Side-chain changes in a minibinder against the acetylase RimI

Target, ribosomal protein S18 acetylase RimI from Eubacteriales (possibly one domain of it): MDFQVIRATREFAFDMGYVHSCSWQEAYTGIIPDEIIKTFTPENRAKIFLDVLENPLEEYYLFKVDDRPAGIASLAKSHEKNMPNYIGEIYSIYFHPDFWGTEVTQKGFQFCINRLKDLGFSEITIWVLNDNLRAKRFYERNGFKLDGNSKEIEIGVKLLEVRYSKRIL

Starting minibinder, 74 residues: MSEVYELLKKAGAVSDEVKEAIEELRKEKKSGKYRIYYGNNLYIISLDEDGEIESFYLDPERYDKEEVEVERVR

Backbone model:
């Protein structure tokens, strides 16, 4: 297996959109309304990535396995108000469903942790839909713990997000 | 008028606050590309010179905004 990490630019917007669409459709069917999920096509997601990658505020990454788009992630300093500067965040991490339960997800996740450590952060946070049990179990296996923070978000329906955190070093 | 906008609006994925901001832009007939932030959502919208929505996309990724913020993008 040839695992690559690519710092994403607009050149990779379609690959990013493809992975995002496939992952979102599989992960969120039954949680987010179908009529909303239907608008998250590879093409529509690619157009979003063309916009956000023009002058990105976060670091964006594409993971490839043997030239196949396998995963995407974004990371930076915490987006939350009044958070200490030593706290980083994985803003998003998605893998194509073909790679779920493989070493690919672990390699990509570990890259994000290592990158945030290299950027000088000593703690990482991740927000996740409370109903996304697969992601929650994955974060827990990697030493992340619920830290007691939650928020309500709205995507056609009201959903609960919960925050996981992990101290690094 | 964007088909994505109509679908998302019908599905309840566009709050009243965001709809109001969009209508203000349309009334002013200021063509261009805009980012609208509200709650956990980013909306990317293009308006033509007649105030019609040419494209509309939702990105529900970690945009923690208590009030609507509108940014013009070129």
């Amino acid at each position: 297996m040839d695992f690559q990490v690519i710092r994403a630019t607009r050149e990779f917007a379609f690959d990013m959109g493809y992975v995002h669409s496939c992952s979102w459709q599989e992960a969120y069917t039954g949680i987010i309304p179908d009529e909303i999920i239907k608008t998250f096509t590879p093409e529509n997601r690619a157009k979003i990535f063309l916009d956000v990658l023009e002058n990105p505020l976060e670091e964006y990454y594409l993971f490839k396995v043997d030239d196949r788009p396998a995963g995407i992630a974004s990371l930076a300093k915490s987006h939350e108000k009044n958070m200490p500067n030593y706290i980083g965040e994985i803003y998003s991490i998605y893998f194509h469903p073909d790679f779920w339960g493989t070493e690919v997800t672990q390699k990509g996740f570990q890259f994000c942790i290592n990158r945030l450590k290299d950027l000088g952060f000593s703690e990482i946070t991740i927000w996740v839909l409370n109903d996304n049990l697969r992601a929650k179990r994955f974060y827990e296996r990697n030493g992340f713990k619920l830290d007691g923070n939650s928020k309500e978000i709205e995507i056609g329906v009201k959903l609960l997000e919960v925050r996981y955190s992990k101290r690094i070093l | 008028m964007s088909e994505v906008y109509e679908l998302l609006k019908k599905a309840g994925a566009v709050s009243d606050e965001v709809k109001e901001a969009i209508e203000e832009l349309r009334k002013e007939k200021k063509s261009g590309k805009y980012r609208i932030y509200y709650g956990n959502n980013l909306y990317i919208i293009s308006l033509d010179e007649d105030g019609e929505i040419e494209s509309f996309y939702l990105d529900p990724e970690r945009y923690d905004k208590e009030e609507v913020e509108v940014e013009r993008v070129r």

The site has several parts. The binder's first helix lies against the helical target residues Glu35, Ile36 and Thr39, while its strands cover another helical stretch carrying Asn44, Arg45, Lys47, Ile48 and Asp51. The end of the binder's third strand and the following loop reach toward target His20, Trp24, Phe40, Tyr91, Tyr94 and Ile155, and binder Asn40 and Asn41 meet the target strand at Ile153 and Glu154. Every structure and outcome here is a computed prediction, and none comes from measurement.

1. Arg62Val, in the loop after the binder's third strand, scores about level with the starting design. The arginine rests against target His79, Tyr91 and Trp127, hydrogen-bonds to the Trp127 backbone and forms a salt bridge with Glu161. Valine keeps only the His79 and Tyr91 contacts, which suggests that the arginine's extra interactions bring little net benefit. The starting design remains the current lead.

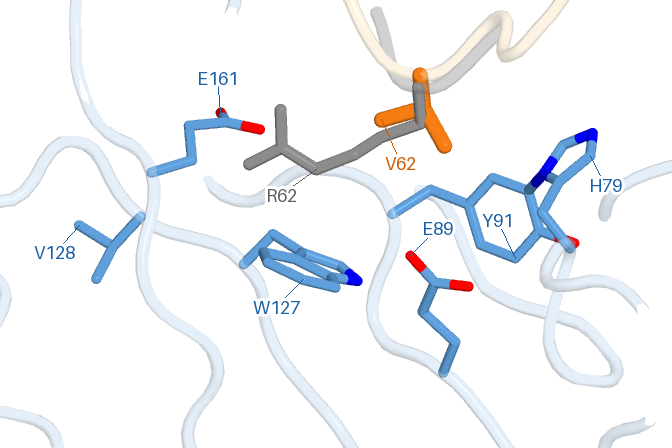
Arg62Val near target His79, Tyr91, Trp127 and Glu161, with the old side chain in gray, the new one in orange and target residues in blue. Dashes in these pictures mark polar contacts in a single prediction; only those that persist from model to model count as bonds in the text.

2. With Tyr57Arg, on the third strand, predicted binding is far weaker. Both side chains lie against target Asn44, Lys47 and Ile48, but arginine brings a positive charge close to Lys47. Repulsion probably contributes, as may the loss of a flat ring that suits the hydrocarbon parts of lysine and isoleucine. Tyr57 stays.

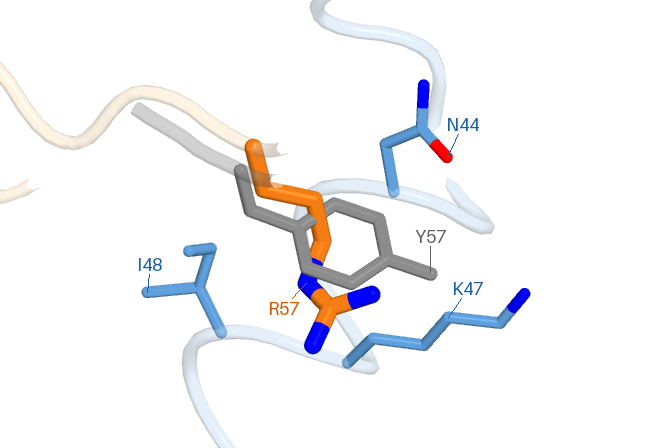
Tyr57Arg with target Asn44, Lys47 and Ile48.

3. Glu61Lys, in the loop after the third strand, leaves predicted binding essentially unchanged. Glutamate hydrogen-bonds to target His20 and Tyr94 and leans on the Tyr94 side chain. Lysine finds different partners, making a salt bridge with target Glu58 and a hydrogen bond with target Tyr60. One set of polar contacts may be standing in for the other, and the change is not kept.

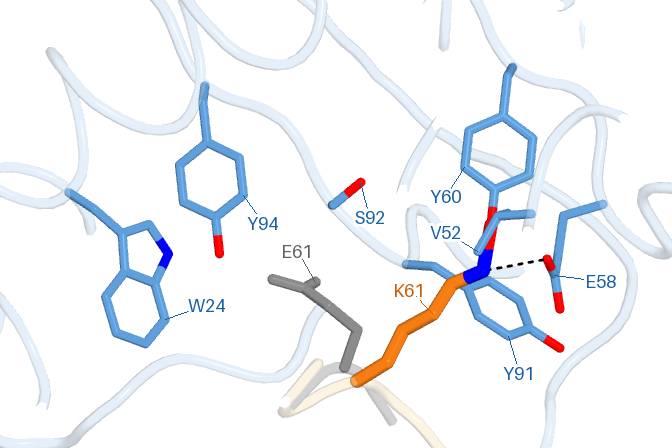
Glu61Lys among target Trp24, Glu58, Tyr60 and Tyr94.

4. Asn41Thr/Tyr63Phe/Glu66Met scores below the current lead and is dropped. On the second strand, Asn41 hydrogen-bonds to the backbone of target Glu154, whereas threonine makes no lasting contact. The two loop positions are marginal: Phe63 gains only a glancing contact with target His79, and Met66 loses the one that glutamate has with target Lys81. Binder Glu61 also loses its bond to target His20, and binder Arg62 comes off target Trp127. The missing backbone bond is a plausible cause, but the three changes cannot be separated.

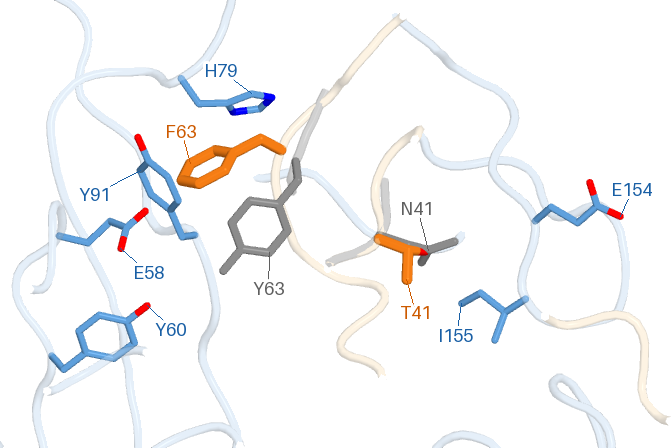
Asn41Thr/Tyr63Phe with target His79, Tyr91, Glu154 and Ile155.

5. With Ile44His, on the second strand, the modelled interface deteriorates. Isoleucine sits against target Ile48 and Asp51, while histidine keeps only Ile48, and the bond from binder Glu61 to target His20 disappears. A flat, polar ring may fill this space less well than an aliphatic side chain. The current lead stands.

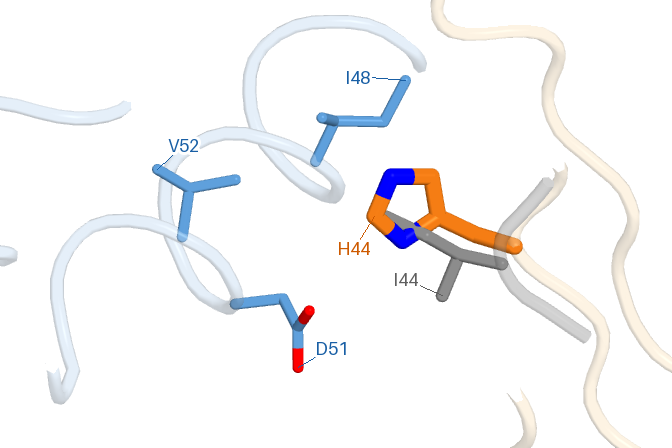
Ile44His beside target Ile48, Asp51 and Val52.

6. Leu58Tyr, on the third strand, is predicted to bind more tightly and becomes the current lead. The leucine side chain meets only target Phe40, whereas tyrosine spans Ile36, Phe40 and Ile155. Broader coverage of this hydrophobic patch is the likely benefit. Elsewhere, binder Arg35 settles against target Asp51 and binder Glu61 against target Trp24. Binder Arg62 loses its interactions with target Trp127 and Glu161, which already appear dispensable in trial 1.

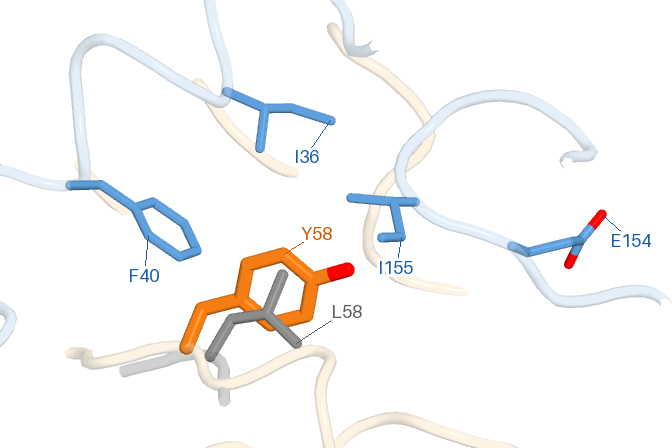
Leu58Tyr with target Ile36, Phe40, Glu154 and Ile155.

7. Ile44Gly/Tyr57Met/Tyr58Arg scores far below the current lead and is discarded. The binder can no longer be placed on the target with confidence, so no new contacts can be described. The changes replace three strand side chains that together cover target Ile36, Phe40, Asn44, Lys47, Ile48, Asp51 and Ile155. Removing so much nonpolar surface while offering a charge to a hydrophobic patch could explain the result, though each change's share is unknown.

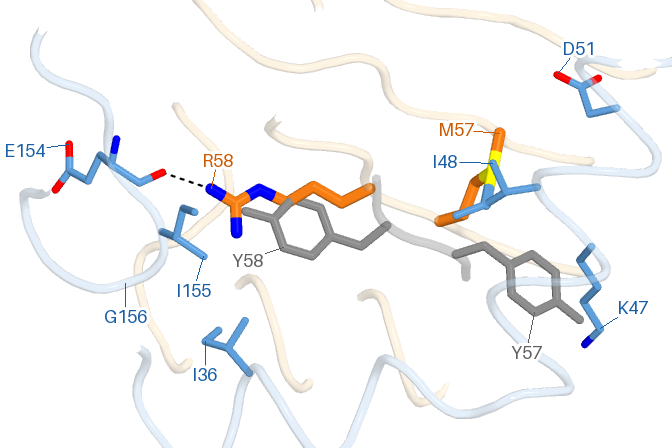
Tyr57Met/Tyr58Arg with target Ile36, Lys47, Ile48, Asp51 and Ile155.

8. With Ile44Leu the modelled interface improves, and Leu44 joins Tyr58 in the current lead. Leucine touches the same target residues as isoleucine, Ile48 and Asp51, while binder Lys33 loses its salt bridge to Asp51. These contacts do not explain the gain. Moving the side-chain branch one carbon away from the backbone may simply give a more comfortable fit.

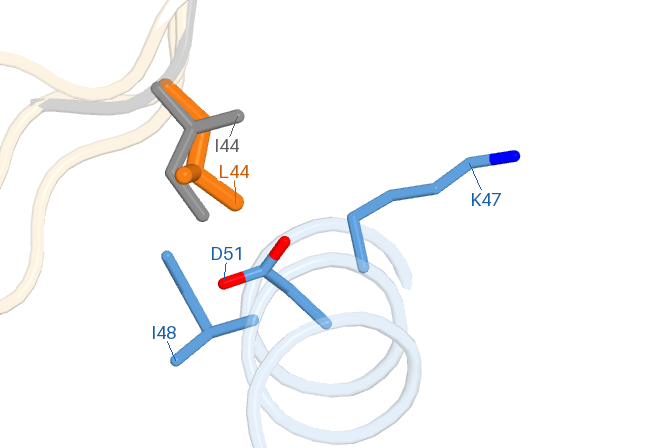
Ile44Leu beside target Lys47, Ile48 and Asp51.

9. Tyr58Trp is predicted to bind more weakly. Both rings contact target Ile36, Phe40 and Ile155, and both residues make a backbone hydrogen bond to target Arg45, as the original leucine does. The visible difference is that binder Ala13 loses touch with target Ile36. The larger indole may crowd this corner, so that extra size stops helping beyond tyrosine. Tyr58 is retained.

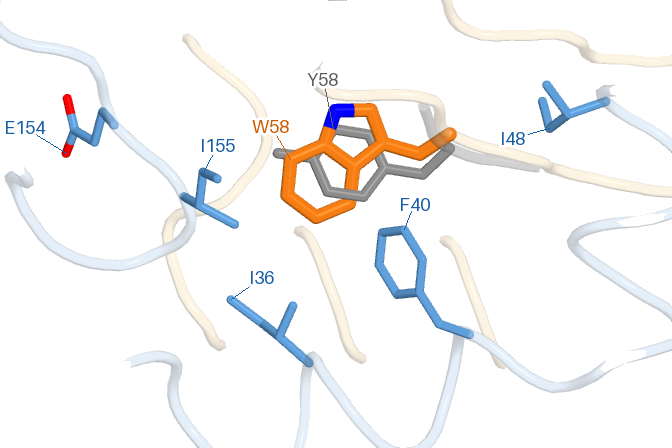
Tyr58Trp with target Ile36, Phe40, Ile48 and Ile155.

10. For Tyr57Phe/Pro60Tyr/Glu61Asp, predicted binding is weaker, and the set is not adopted. Phe57 preserves the contacts with target Asn44, Lys47 and Ile48. In the loop, Pro60 nestles against target Trp24, Phe40 and Ile155; tyrosine keeps Ile155 but trades the two aromatics for Ile153 and a hydrogen bond to Glu161. The shorter Asp61 holds none of glutamate's bonds to target His20, Trp24 and Tyr94. Binder Asn40 lets go of target Ile153 and Glu154, and binder Arg62 gains contacts with target His79 and the Tyr91 backbone but approaches the positive Lys151. Losing proline's compact fit and rigidity may rearrange the loop, although this trial does not isolate it.

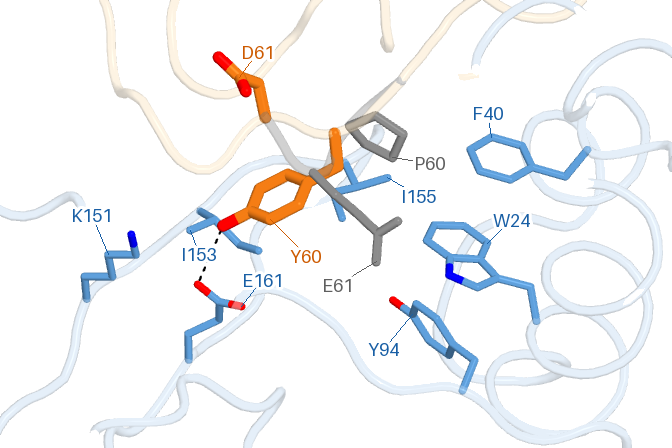
Pro60Tyr/Glu61Asp among target Trp24, Phe40, Tyr94, Ile153, Ile155 and Glu161.

11. Val4Asn/Lys9Leu/Leu42Met scores above the current lead, and all three changes are carried forward. On the first helix, position 4 exchanges valine's contact with target Thr39 for a hydrogen bond to target Asn44, a natural pairing of two amides. Position 9 has no stable contact either way. On the second strand, Met42 brushes target Ile48 and Asp51, where leucine brushes only Asp51. Binder Asn41 picks up its bond to the target Glu154 backbone again, while binder Glu61 no longer leans on target Trp24. The added hydrogen bonds may help, but the credit belongs to the group.

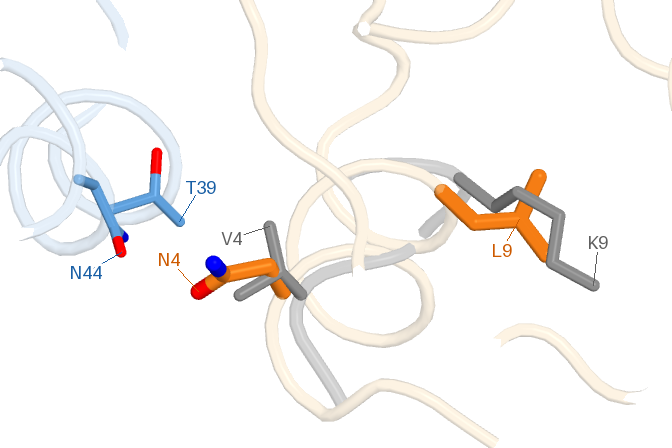
Val4Asn/Lys9Leu with target Thr39 and Asn44.

12. With Leu44Gly the modelled interface deteriorates sharply, so leucine stays. In the current lead it rests on target Asp51, and glycine has no side chain to do so. Three other contacts also go: binder Leu7 with target Thr39, binder Arg35's packing against Asp51, and binder Tyr57 with target Asn44. A new hydrogen bond from Tyr57 to Asp51 does not compensate. Glycine probably leaves a gap and loosens the strand, which may also contribute in trial 7.

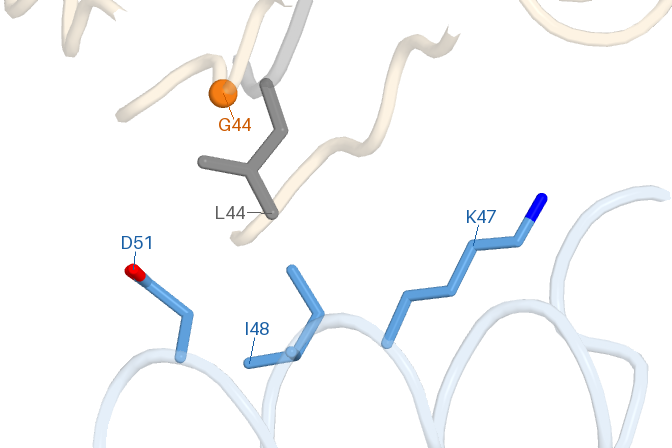
Leu44Gly beside target Lys47, Ile48 and Asp51.

13. Leu7Val, on the first helix, scores about the same as the current lead and is not kept. The smaller valine still reaches target Thr39. Binder Ala11 loses its contact with target Glu35, apparently at little cost.

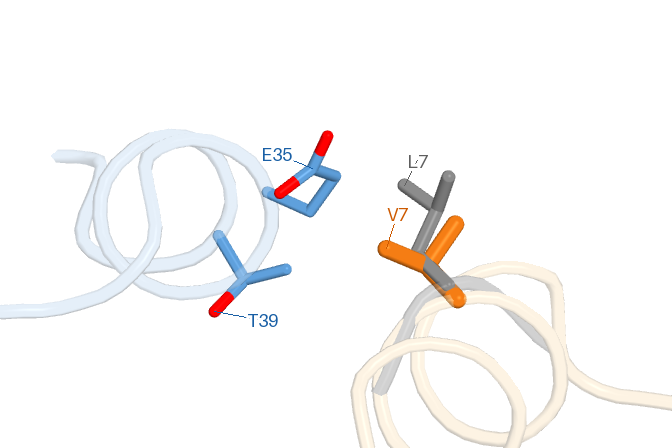
Leu7Val with target Glu35 and Thr39.

14. Ala11Asp, a turn further along that helix, is predicted to bind more weakly. Both residues sit against target Glu35 and Ile36, but aspartate puts a negative charge beside the glutamate. Repulsion, perhaps with the cost of holding a carboxylate against isoleucine, is the likely reason. Ala11 remains.

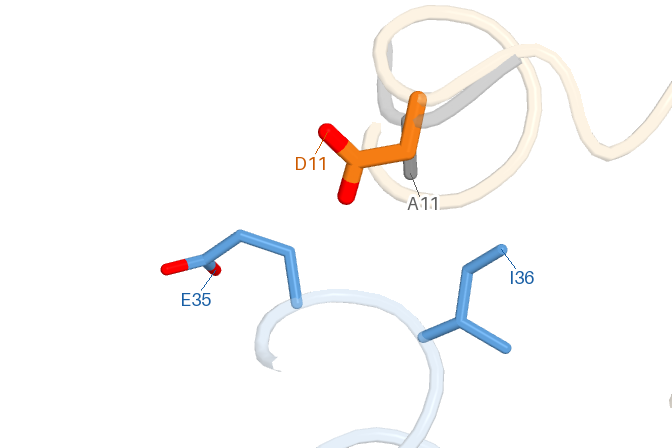
Ala11Asp next to target Glu35 and Ile36.

15. Leu7Ile makes no appreciable difference to predicted binding. Isoleucine contacts target Thr39 just as leucine and valine do, so this position seems indifferent to branching, unlike binder position 44. The current lead keeps Leu7.

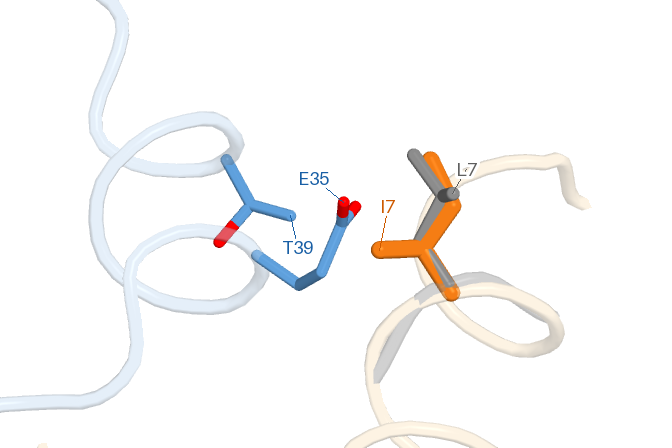
Leu7Ile with target Glu35 and Thr39.

16. Asp59Met, on the third strand, scores below the current lead and is set aside. Methionine preserves the contact with target Ile48 but cannot replace aspartate's salt bridge to Arg45. Binder Glu61 also loses its contacts with target His20 and Tyr94. The lost charge pair is the likelier cause, since trial 3 gives up those Glu61 contacts without a clear penalty.

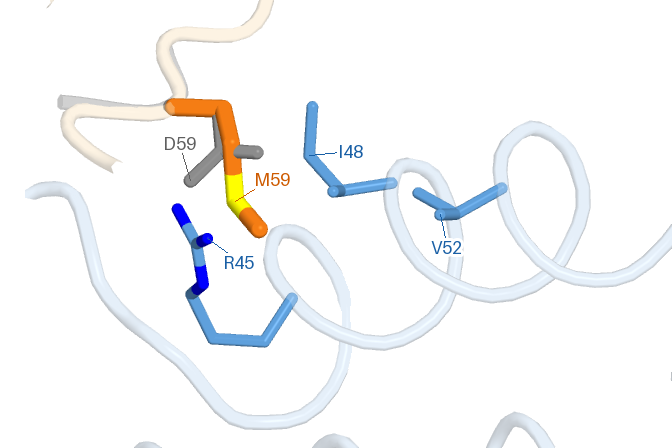
Asp59Met with target Arg45, Ile48 and Val52.

17. Glu61Lys, now made on the updated lead, again scores about level. Glutamate hydrogen-bonds to target His20, Trp24 and Tyr94, whereas lysine this time merely grazes Val52. Replacement contacts like those in trial 3 therefore seem unnecessary. The glutamate's bonds may only just repay the cost of taking its charge out of water. The change is not kept.

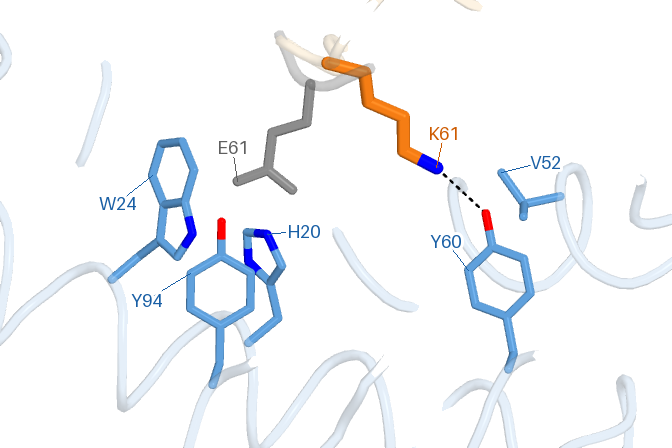
Glu61Lys among target His20, Trp24, Val52 and Tyr94.

The best design is the one from trial 11, carrying Val4Asn/Lys9Leu/Leu42Met/Ile44Leu/Leu58Tyr. It scores far above the starting design, and its interface is predicted with confidence.

Final sequence: MSENYELLLKAGAVSDEVKEAIEELRKEKKSGKYRIYYGNNMYLISLDEDGEIESFYYDPERYDKEEVEVERVR

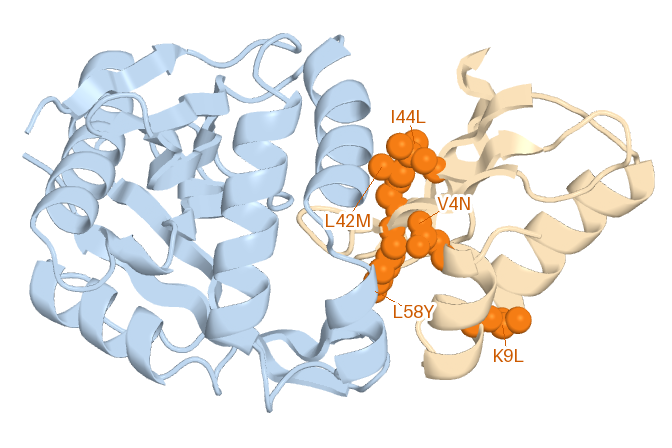
The whole final complex, with the target in pale blue, the binder in pale orange and the side chains that differ from the start as orange spheres.

The predictions favor an interface carried by binder strand positions 44, 57, 58 and 59. Position 44 wants an aliphatic side chain against the target helix near Asp51, with leucine ahead of isoleucine, histidine behind and glycine heavily penalized. At 57, tyrosine suits the surface of target Asn44, Lys47 and Ile48 far better than arginine. At 58, tyrosine bridges target Ile36, Phe40 and Ile155 and is preferred to both leucine and tryptophan. At 59, aspartate supplies a negative partner for target Arg45.

Around this core, the predictions favor small, neutral alanine over aspartate at binder position 11. Support for keeping binder Pro60 and Asn41, and for adopting Asn4, Leu9 and Met42, comes only from grouped changes. Binder positions 7, 61 and 62 tolerate the substitutions tried, even where hydrogen bonds are lost. The modelled results argue against placing like charges beside target Lys47 or Glu35, removing the partner of Arg45, emptying binder position 44 or oversizing the ring at 58.